# Mutating a nanobody against an acyl carrier protein

The target is an acyl carrier protein from Micromonospora: MPSGETLPPEALLAEVLVAATEVFGKPVKATDNFFDLQGDSLHALELTARLADRLGVDVDLDVILEADDFASLATTIGESLSARNSTRAGS

The starting nanobody, numbered sequentially along its chain: QVQLQESGGGLVEAGGSLRLSCLGSGLISSLYRVGWFRQAPGKEREFVASIKMRDGSTNYADSVKGRFTISRDNAKNTVYLQMSSLKPEDTAVYYCAGNDPSAQRVWGQGTQVTVSS

This is the structural model for those sequences.
């Protein structure tokens, strides 16, 4: 599982899009929105699980629901990983 | 749980306008995003427009950009779809939908829009 600390932003976005594509069963673009793709609670649960598996990040449900698109979601995840890595580096 | 009810559908000539309403039975602003989807006979349901309830930002399918406008009135607990320059291809059942805080999707029962040439 790749560490989010070492991924550049475009690689992190690519990982998010792979996870989303697996969840929705069709190609997902950075400009797509979870709701607009008809995402429901099962999609959200599966997406959370795949993001944890691929990136080691626990993404809150409201983060998925509030994201304007998957590019924004990836940015939020990247910010979360940067904060978490700073905490882990200090321990 | 918020329930959604659409209204405002009907028969309209090509080039005409209609305004659809989506009324909530609980606070519609408690939903993260509210939007419109449509389904024509023999076709899959497709996205039309959505509005983010926190900040009012909107998104549109390419096929309706410049012709349709989604808006909200939280005081009336309603989300609107203003449809203009209607085409026969816009004929469909239009559904209002939202995601609640549990990511559950809530759907209205649909309202028929028929655009005659």
């Amino acid at each position: 599982m790749p560490s989010g600390e070492t991924l550049p932003p475009e690689a992190l976005l690519a990982e998010v899009l792979v996870a989303a594509t697996e969840v929705f069963g069709k190609p997902v673009k950075a400009t797509d929105n979870f709701f607009d793709l008809q995402g429901d609670s099962l999609h959200a649960l599966e997406l959370t699980a795949r993001l944890a598996d691929r990136l080691g990040v626990d993404v809150d449900l409201d983060v998925i629901l509030e994201a304007d698109d998957f590019a924004s979601l990836a940015t939020t995840i990247g910010e979360s990983l940067s904060a978490r890595n700073s905490t882990r580096a200090g321990s | 749980q918020v329930q959604l009810q659409e209204s405002g559908g009907g028969l309209v000539e090509a080039g005409g306008s209609l305004r659809l309403s989506c009324l909530g039975s609980g606070l519609i602003s408690s939903l993260y995003r509210v939007g419109w989807f449509r389904q024509a006979p023999g076709k899959e349901r497709e996205f039309v427009a959505s509005i983010k309830m926190r900040d009012g930002s909107t998104n549109y399918a390419d096929s309706v950009k410049g012709r349709f406008t989604i808006s909200r009135d939280n005081a009336k607990n309603t989300v609107y779809l203003q449809m203009s320059s209607l085409k026969p291809e816009d004929t469909a059942v239009y559904y209002c939908a939202g995601n609640d805080p549990s990511a559950q999707r809530v759907w209205g029962q649909g309202t028929q829009v028929t655009v005659s040439s």

All structures and binding outcomes here are computed predictions, not laboratory measurements.

## The binder's loops around target F35

The first step changes the binder's A to I at position 97, a CDR3 site that grazes target F35. Is predicted binding better, or not?

Not better; it is about unchanged. I97 packs against F35, but binder K52 loses its hold on target E66, perhaps cancelling the gain. The starting design remains the reference, the best so far and the basis for the next step.

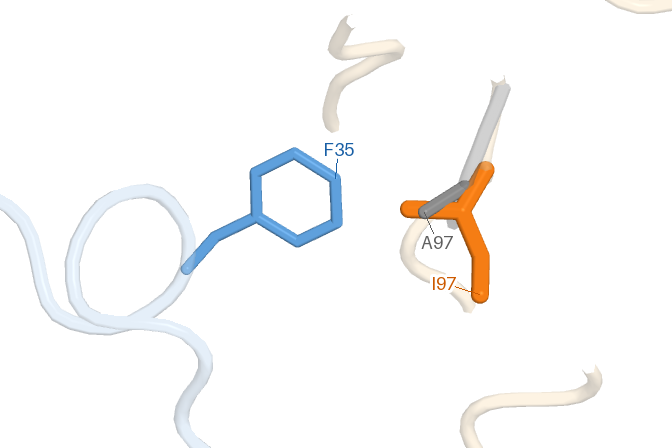
A to I at position 97 beside target F35, with the old side chain gray, the new one orange and target residues blue. The close-ups each come from a single predicted structure, whose polar contacts are dashed; only those that persist from model to model count as bonds in the text.

The next step makes R to H at position 33, V to A at 34, G to L at 35 and P to L at 101. Binder R33 rests on target N33 and F35, V34 and G35 graze F35, and P101 brushes target L61 and L65. Is affinity expected to increase?

No; a large decrease is expected. The binder docks differently, with H33 on target L65, L35 on target E66 and L101 on target D40. The remodelled CDR1 may no longer fit around F35.

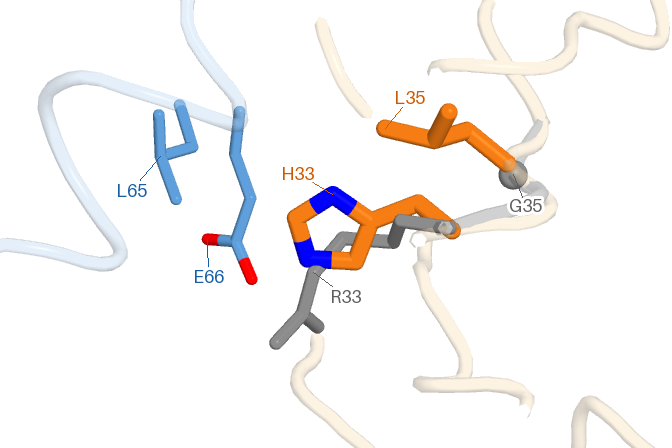
R to H at position 33 and G to L at 35 near target L65 and E66, with the old binder overlaid on the new pose.

In CDR3, R105 lies against target F35 and Q38 and hydrogen-bonds to the target backbone at F35 and G39. Does R to S at position 105 give tighter, looser or the same predicted binding?

Tighter, and this design becomes the reference. S105 only skims target G39 and D40, and binder N99 loses its hydrogen bond to G39, so the contacts do not explain the gain.

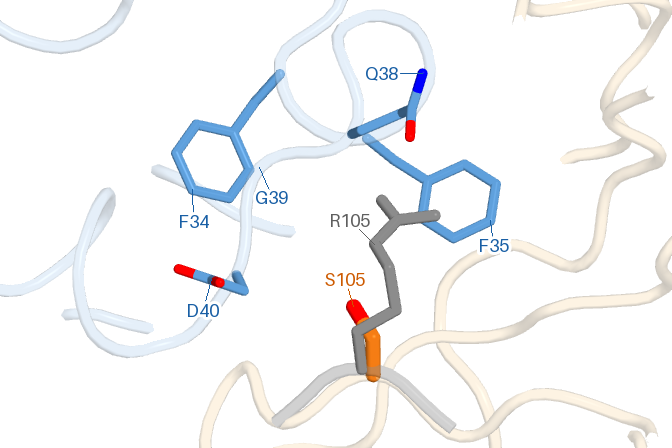
R to S at position 105 near target F35, Q38, G39 and D40.

Binder R33 sits on target N33 and F35 and, in this reference, forms a salt bridge with target D68. Does R to E at position 33 damage the interface?

Yes, binding likely suffers greatly, and no reliable complex is predicted. Glutamate puts a negative charge where a positive one faced D68, so repulsion is a plausible cause.

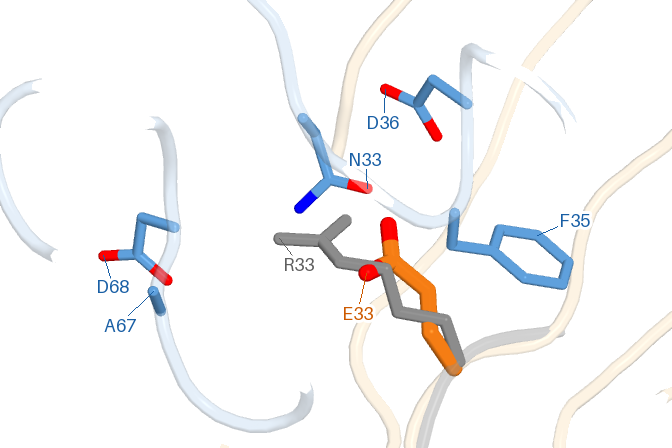
R to E at position 33, overlaid on the reference pose near target N33, F35 and D68.

Now take R to Y at position 33, S to K at 50, K to N at 52 and N to Y at 59. Binder R33 and K52 pair with target D68, and K52 also with E66, while S50 and N59 hydrogen-bond to target D36. Is modelled binding better, or not?

It is far worse, and the binder cannot be placed with confidence. Removing partners of the target's acidic residues probably contributes, though no single mutation can be blamed.

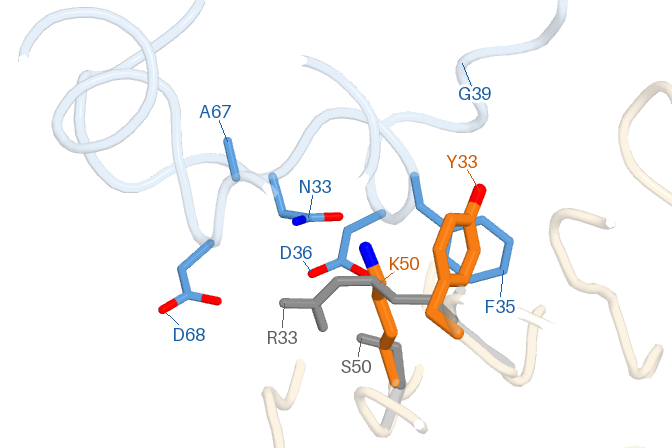
R to Y at position 33 and S to K at 50, overlaid on the reference pose near target F35, D36 and D68.

## The rim and center of the site

In CDR2, S57 has no lasting contact with the target. Is S to R at position 57 expected to raise affinity?

No; little change is expected, and the mutation is not kept. R57 reaches target D68 and forms a salt bridge. An ion pair at the rim may only just repay the cost of shedding water and ordering a long side chain.

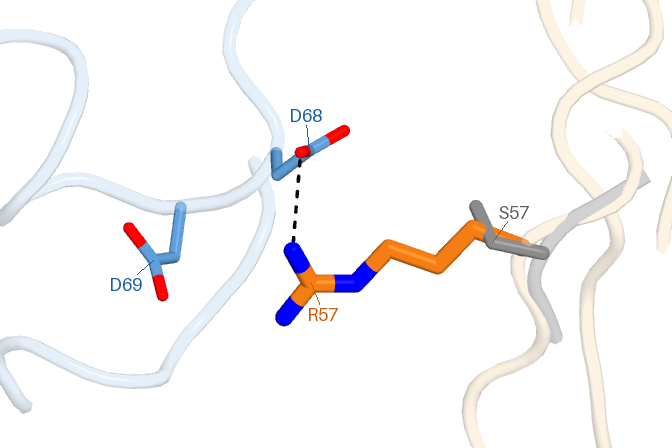
S to R at position 57 near target D68 and D69.

Binder V34, in CDR1, touches target F35 only lightly. What is the verdict on V to P at position 34: tighter, looser or the same?

Much looser, by prediction. P34 makes no stable contact. Binder Y32 gains contact with target F35, but F37 and S50 lose theirs, and K52 loses its hydrogen bond to the backbone of target E66. Proline lacks a backbone NH and may distort the strand supporting these residues.

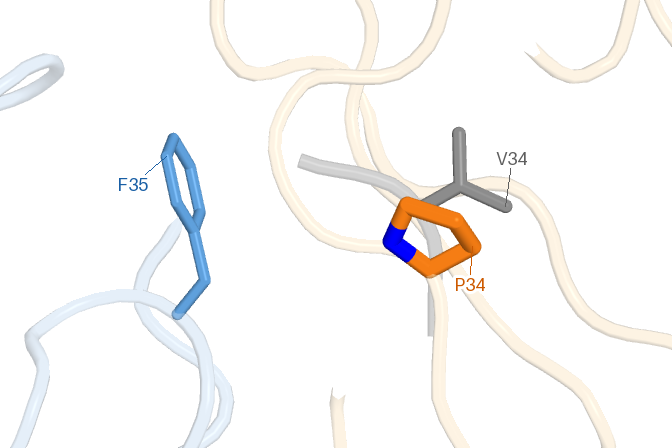
V to P at position 34 beside target F35.

This step combines Y to H at position 32, K to N at 52, G to Y at 98 and A to P at 103. Binder Y32 leans on target L65 and E66, K52 pairs with target E66 and D68, G98 grazes target F35, and A103 shares a backbone hydrogen bond with target S41. Is the interface harmed?

Yes, binding likely suffers badly, with no dependable pose. Proline cannot donate a backbone hydrogen bond and asparagine cannot form salt bridges; either could contribute.

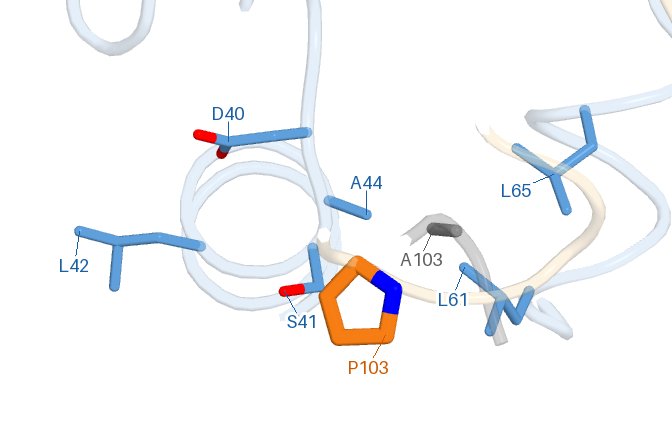
A to P at position 103, overlaid on the reference pose near target S41, L61 and L65.

Next come R to K at position 54, G to R at 98, S to L at 102 and S to Y at 105. Binder R54 pairs with target E66, while the others skim target F35, S41 and L61, and G39 and D40, respectively. Does predicted binding improve, or not?

It does not; it is far worse. Y105 hydrogen-bonds to the target backbone at F35 and G39, much as the original arginine did, and R98 still only grazes F35. K54 and L102 lose touch with the target, and binder K52 releases E66. Losing the salt bridges to E66 may outweigh what tyrosine adds.

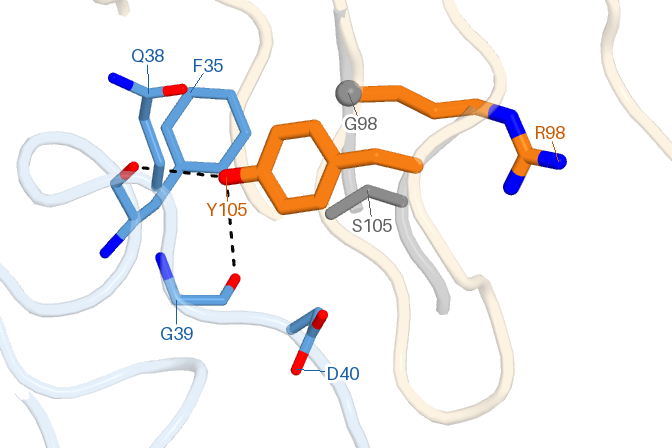
S to Y at position 105 and G to R at 98 near target F35, Q38, G39 and D40.

Return to binder V34, at the edge of target F35. Should V to T at position 34 be expected to increase affinity?

No; about the same affinity is expected, and the reference keeps valine. T34 grazes F35 just as lightly. Threonine has valine's branched shape and probably preserves the strand in a way proline cannot.

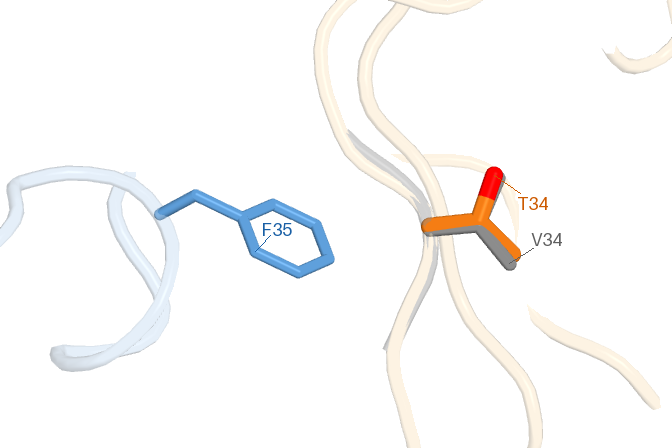
V to T at position 34 beside target F35.

## CDR3 and its neighbors in the interface

Consider S to R at position 57, P to R at 101, S to L at 102 and S to M at 105. Binder S57 has no steady partner, and the three CDR3 residues only brush target G39, D40, S41, L61 and L65. Is modelled binding tighter, looser or the same?

Tighter, and all four mutations enter the reference. R57 forms a salt bridge with target D68, and M105 settles against target F35 and D40. R101 and L102 stay peripheral, while binder A103 loses contact with L65. Flexible, nonpolar methionine plausibly suits the F35 ring, but its effect is not isolated, and R57 alone made little difference.

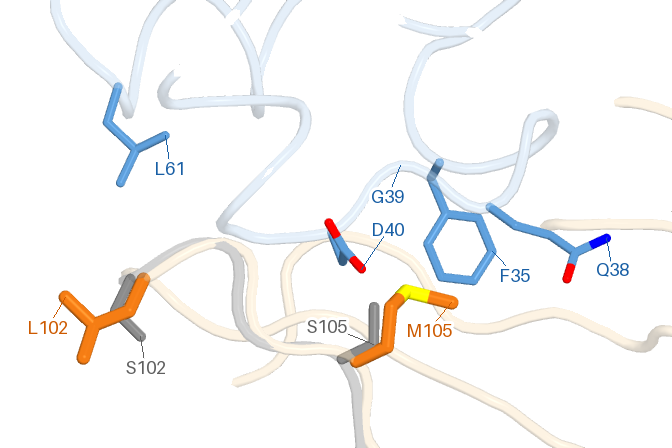
S to M at position 105 and S to L at 102 near target F35, D40 and L61.

The following step makes V to T at position 34, R to Y at 54, R to L at 101 and A to W at 103. Binder V34 and R101 make only glancing contacts, R54 pairs with target E66, and A103 bonds to the backbone of target S41. Does this damage the interface?

Yes, binding likely suffers severely. W103 keeps the S41 bond and reaches target D62 and L65, but Y54 and L101 have no steady partners, and binder K52 loses its salt bridge to E66. Lost charge pairing or tryptophan's bulk may be responsible.

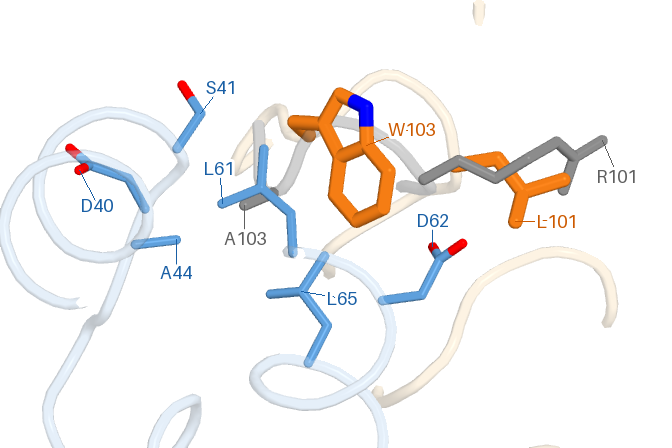
A to W at position 103 and R to L at 101 near target S41, D62 and L65.

Binder R101 just brushes target L61 and L65. Is predicted binding better after R to F at position 101, or not?

Not better; it is essentially unchanged, so arginine stays. F101 hardly engages the leucines either, suggesting that this position is too peripheral for a hydrophobic ring to help.

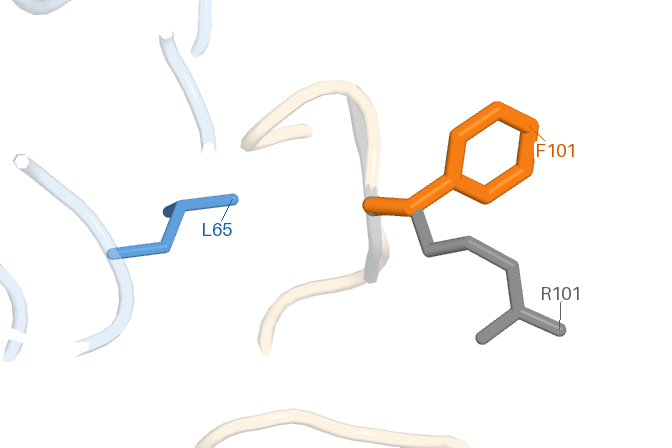
R to F at position 101 near target L65.

## The target's acidic patch and adjoining nonpolar surface

Take Y to H at position 32, R to E at 57, N to I at 99 and D to H at 100. Binder Y32 lies on target L65 and E66, R57 pairs with target D68, N99 meets target F35, and D100 grazes L65. Is higher affinity expected?

No; a steep decrease is expected. H32 hydrogen-bonds to E66, I99 contacts target F34, F35 and L65, and H100 remains marginal. However, E57 puts a negative charge beside D68, and binder R33 and K52 lose their salt bridges to D68 and E66, respectively. The electrostatic cost probably exceeds the packing gain.

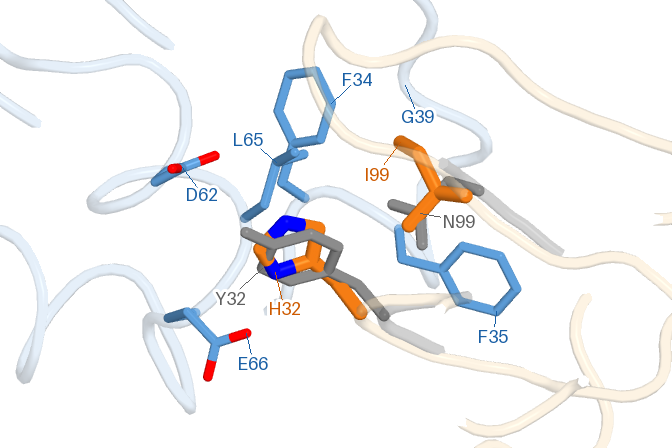
Y to H at position 32 and N to I at 99 near target F34, F35, L65 and E66.

Binder K52, in CDR2, forms salt bridges with target E66 and D68 and hydrogen-bonds to the E66 backbone. Is predicted binding tighter, looser or the same after K to F at position 52?

Much looser. F52 rests against E66 but can make none of those polar interactions, and a new hydrogen bond from binder R33 to the backbone of target A67 does not compensate. This single mutation suggests that lysine's charged tip is important here.

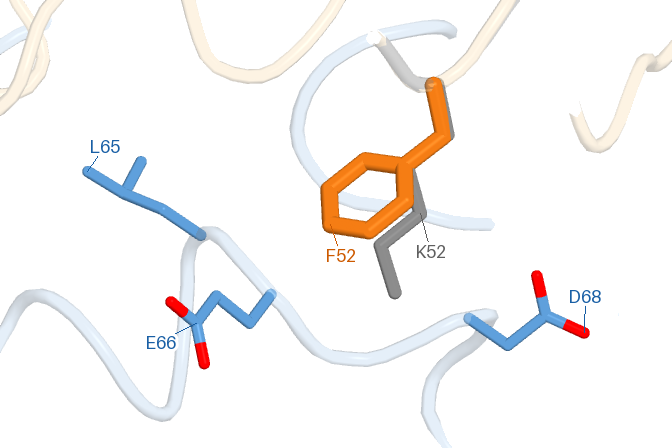
K to F at position 52 near target L65, E66 and D68.

Another step joins Y to M at position 32, S to L at 50, K to Y at 52 and R to W at 101. Binder Y32 contacts target L65 and E66, S50 bonds to target D36, K52 bridges target E66 and D68, and R101 is peripheral. Does the interface suffer?

Yes, binding likely weakens greatly, and no trustworthy pose emerges. Largely nonpolar replacements at 50 and 52 probably leave the target's carboxylates short of partners.

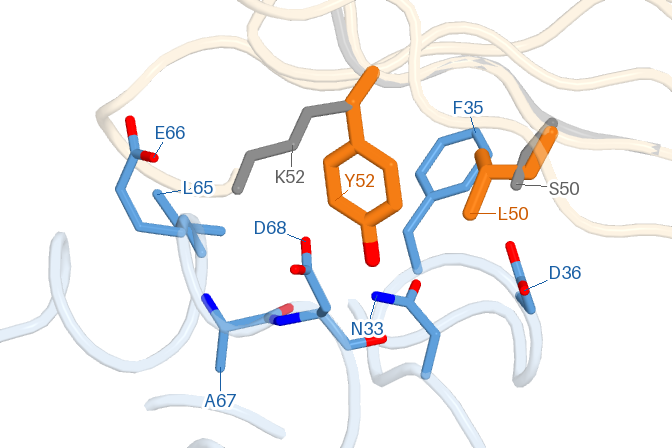
K to Y at position 52 and S to L at 50, overlaid on the reference pose near target D36, E66 and D68.

Now try R to Y at position 57, D to S at 100, L to Y at 102 and A to V at 103. Binder R57 pairs with target D68, D100 skims target L65, L102 skims target S41 and L61, and A103 bonds to S41. Is computed binding better, or not?

It is far worse. V103 keeps the backbone bond and adds contacts including target F34, A44, L61 and L65, while S100 and Y102 stay marginal. Y57 touches D68, but that residue's salt bridges with binder positions 33 and 57 vanish. This loss, or crowding at 103, may explain the drop.

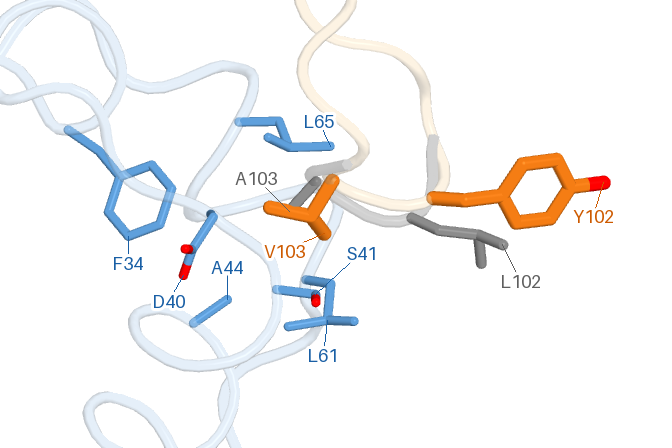
A to V at position 103 and L to Y at 102 near target S41, A44, L61 and L65.

Next are V to T at position 34, K to S at 52, R to S at 57 and R to K at 101. Binder K52 and R57 pair with target D68, and K52 also with E66, while V34 and R101 touch the target lightly. Is affinity expected to rise?

No; a large fall is expected, and the binder's placement is uncertain. Since threonine at 34 and other residues at 101 were tolerated, removing positive charge from CDR2 is the likeliest cause.

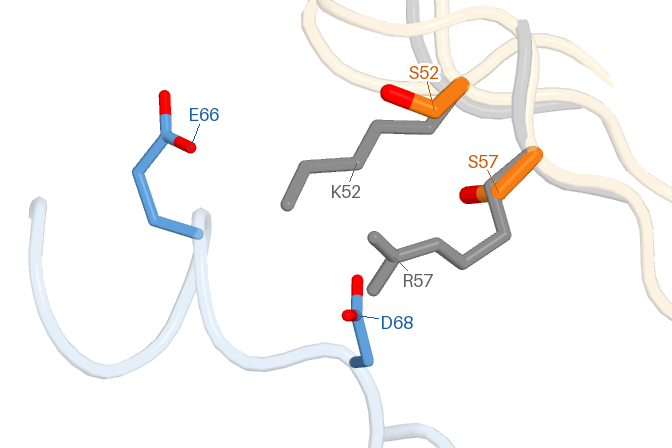
K to S at position 52 and R to S at 57, overlaid on the reference pose near target E66 and D68.

Consider S to R at position 50, N to W at 99, R to Y at 101 and A to T at 103. Binder S50 bonds to target D36, N99 meets target F35, R101 brushes target L61 and L65, and A103 bonds to target S41. Is predicted binding tighter, looser or the same?

Much looser. R50 forms a salt bridge with D36, W99 contacts target F34, F35 and L65, and T103 keeps the S41 bond. Yet Y101 has no steady contact, and binder Y32 comes away from target L65 and E66. The larger side chains may push the surfaces out of register.

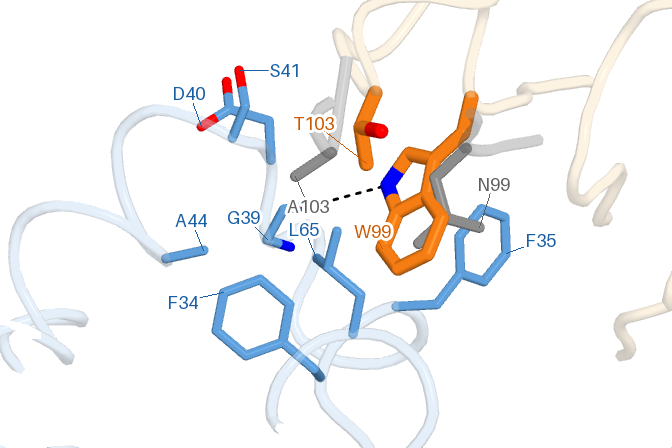
A to T at position 103 and N to W at 99 near target F34, F35, S41 and L65.

## The interface as a whole

The best design carries S to R at position 57, P to R at 101, S to L at 102 and R to M at 105, and is predicted to bind far better than the start: QVQLQESGGGLVEAGGSLRLSCLGSGLISSLYRVGWFRQAPGKEREFVASIKMRDGRTNYADSVKGRFTISRDNAKNTVYLQMSSLKPEDTAVYYCAGNDRLAQMVWGQGTQVTVSS

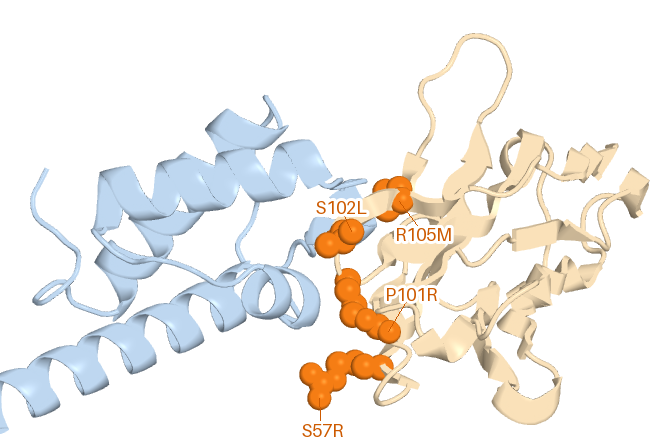
The final complex, with the target pale blue, the binder pale orange and side chains that differ from the start as orange spheres.

The predictions favor positive binder side chains facing target E66 and D68. The evidence is clearest for R33 and K52, with R54 and R57 alongside. They also favor keeping small polar S50 and N59 at target D36, aromatic Y32 at target L65, and compact A103 at target S41, although these were changed only in combinations. Around target F35, the preferred design has binder F37, N99 and M105, while position 101 tolerates quite different residues.

The predictions disfavor negative charge near target D68, proline at binder position 34, and sets of bulky mutations that gain packing at the expense of existing contacts.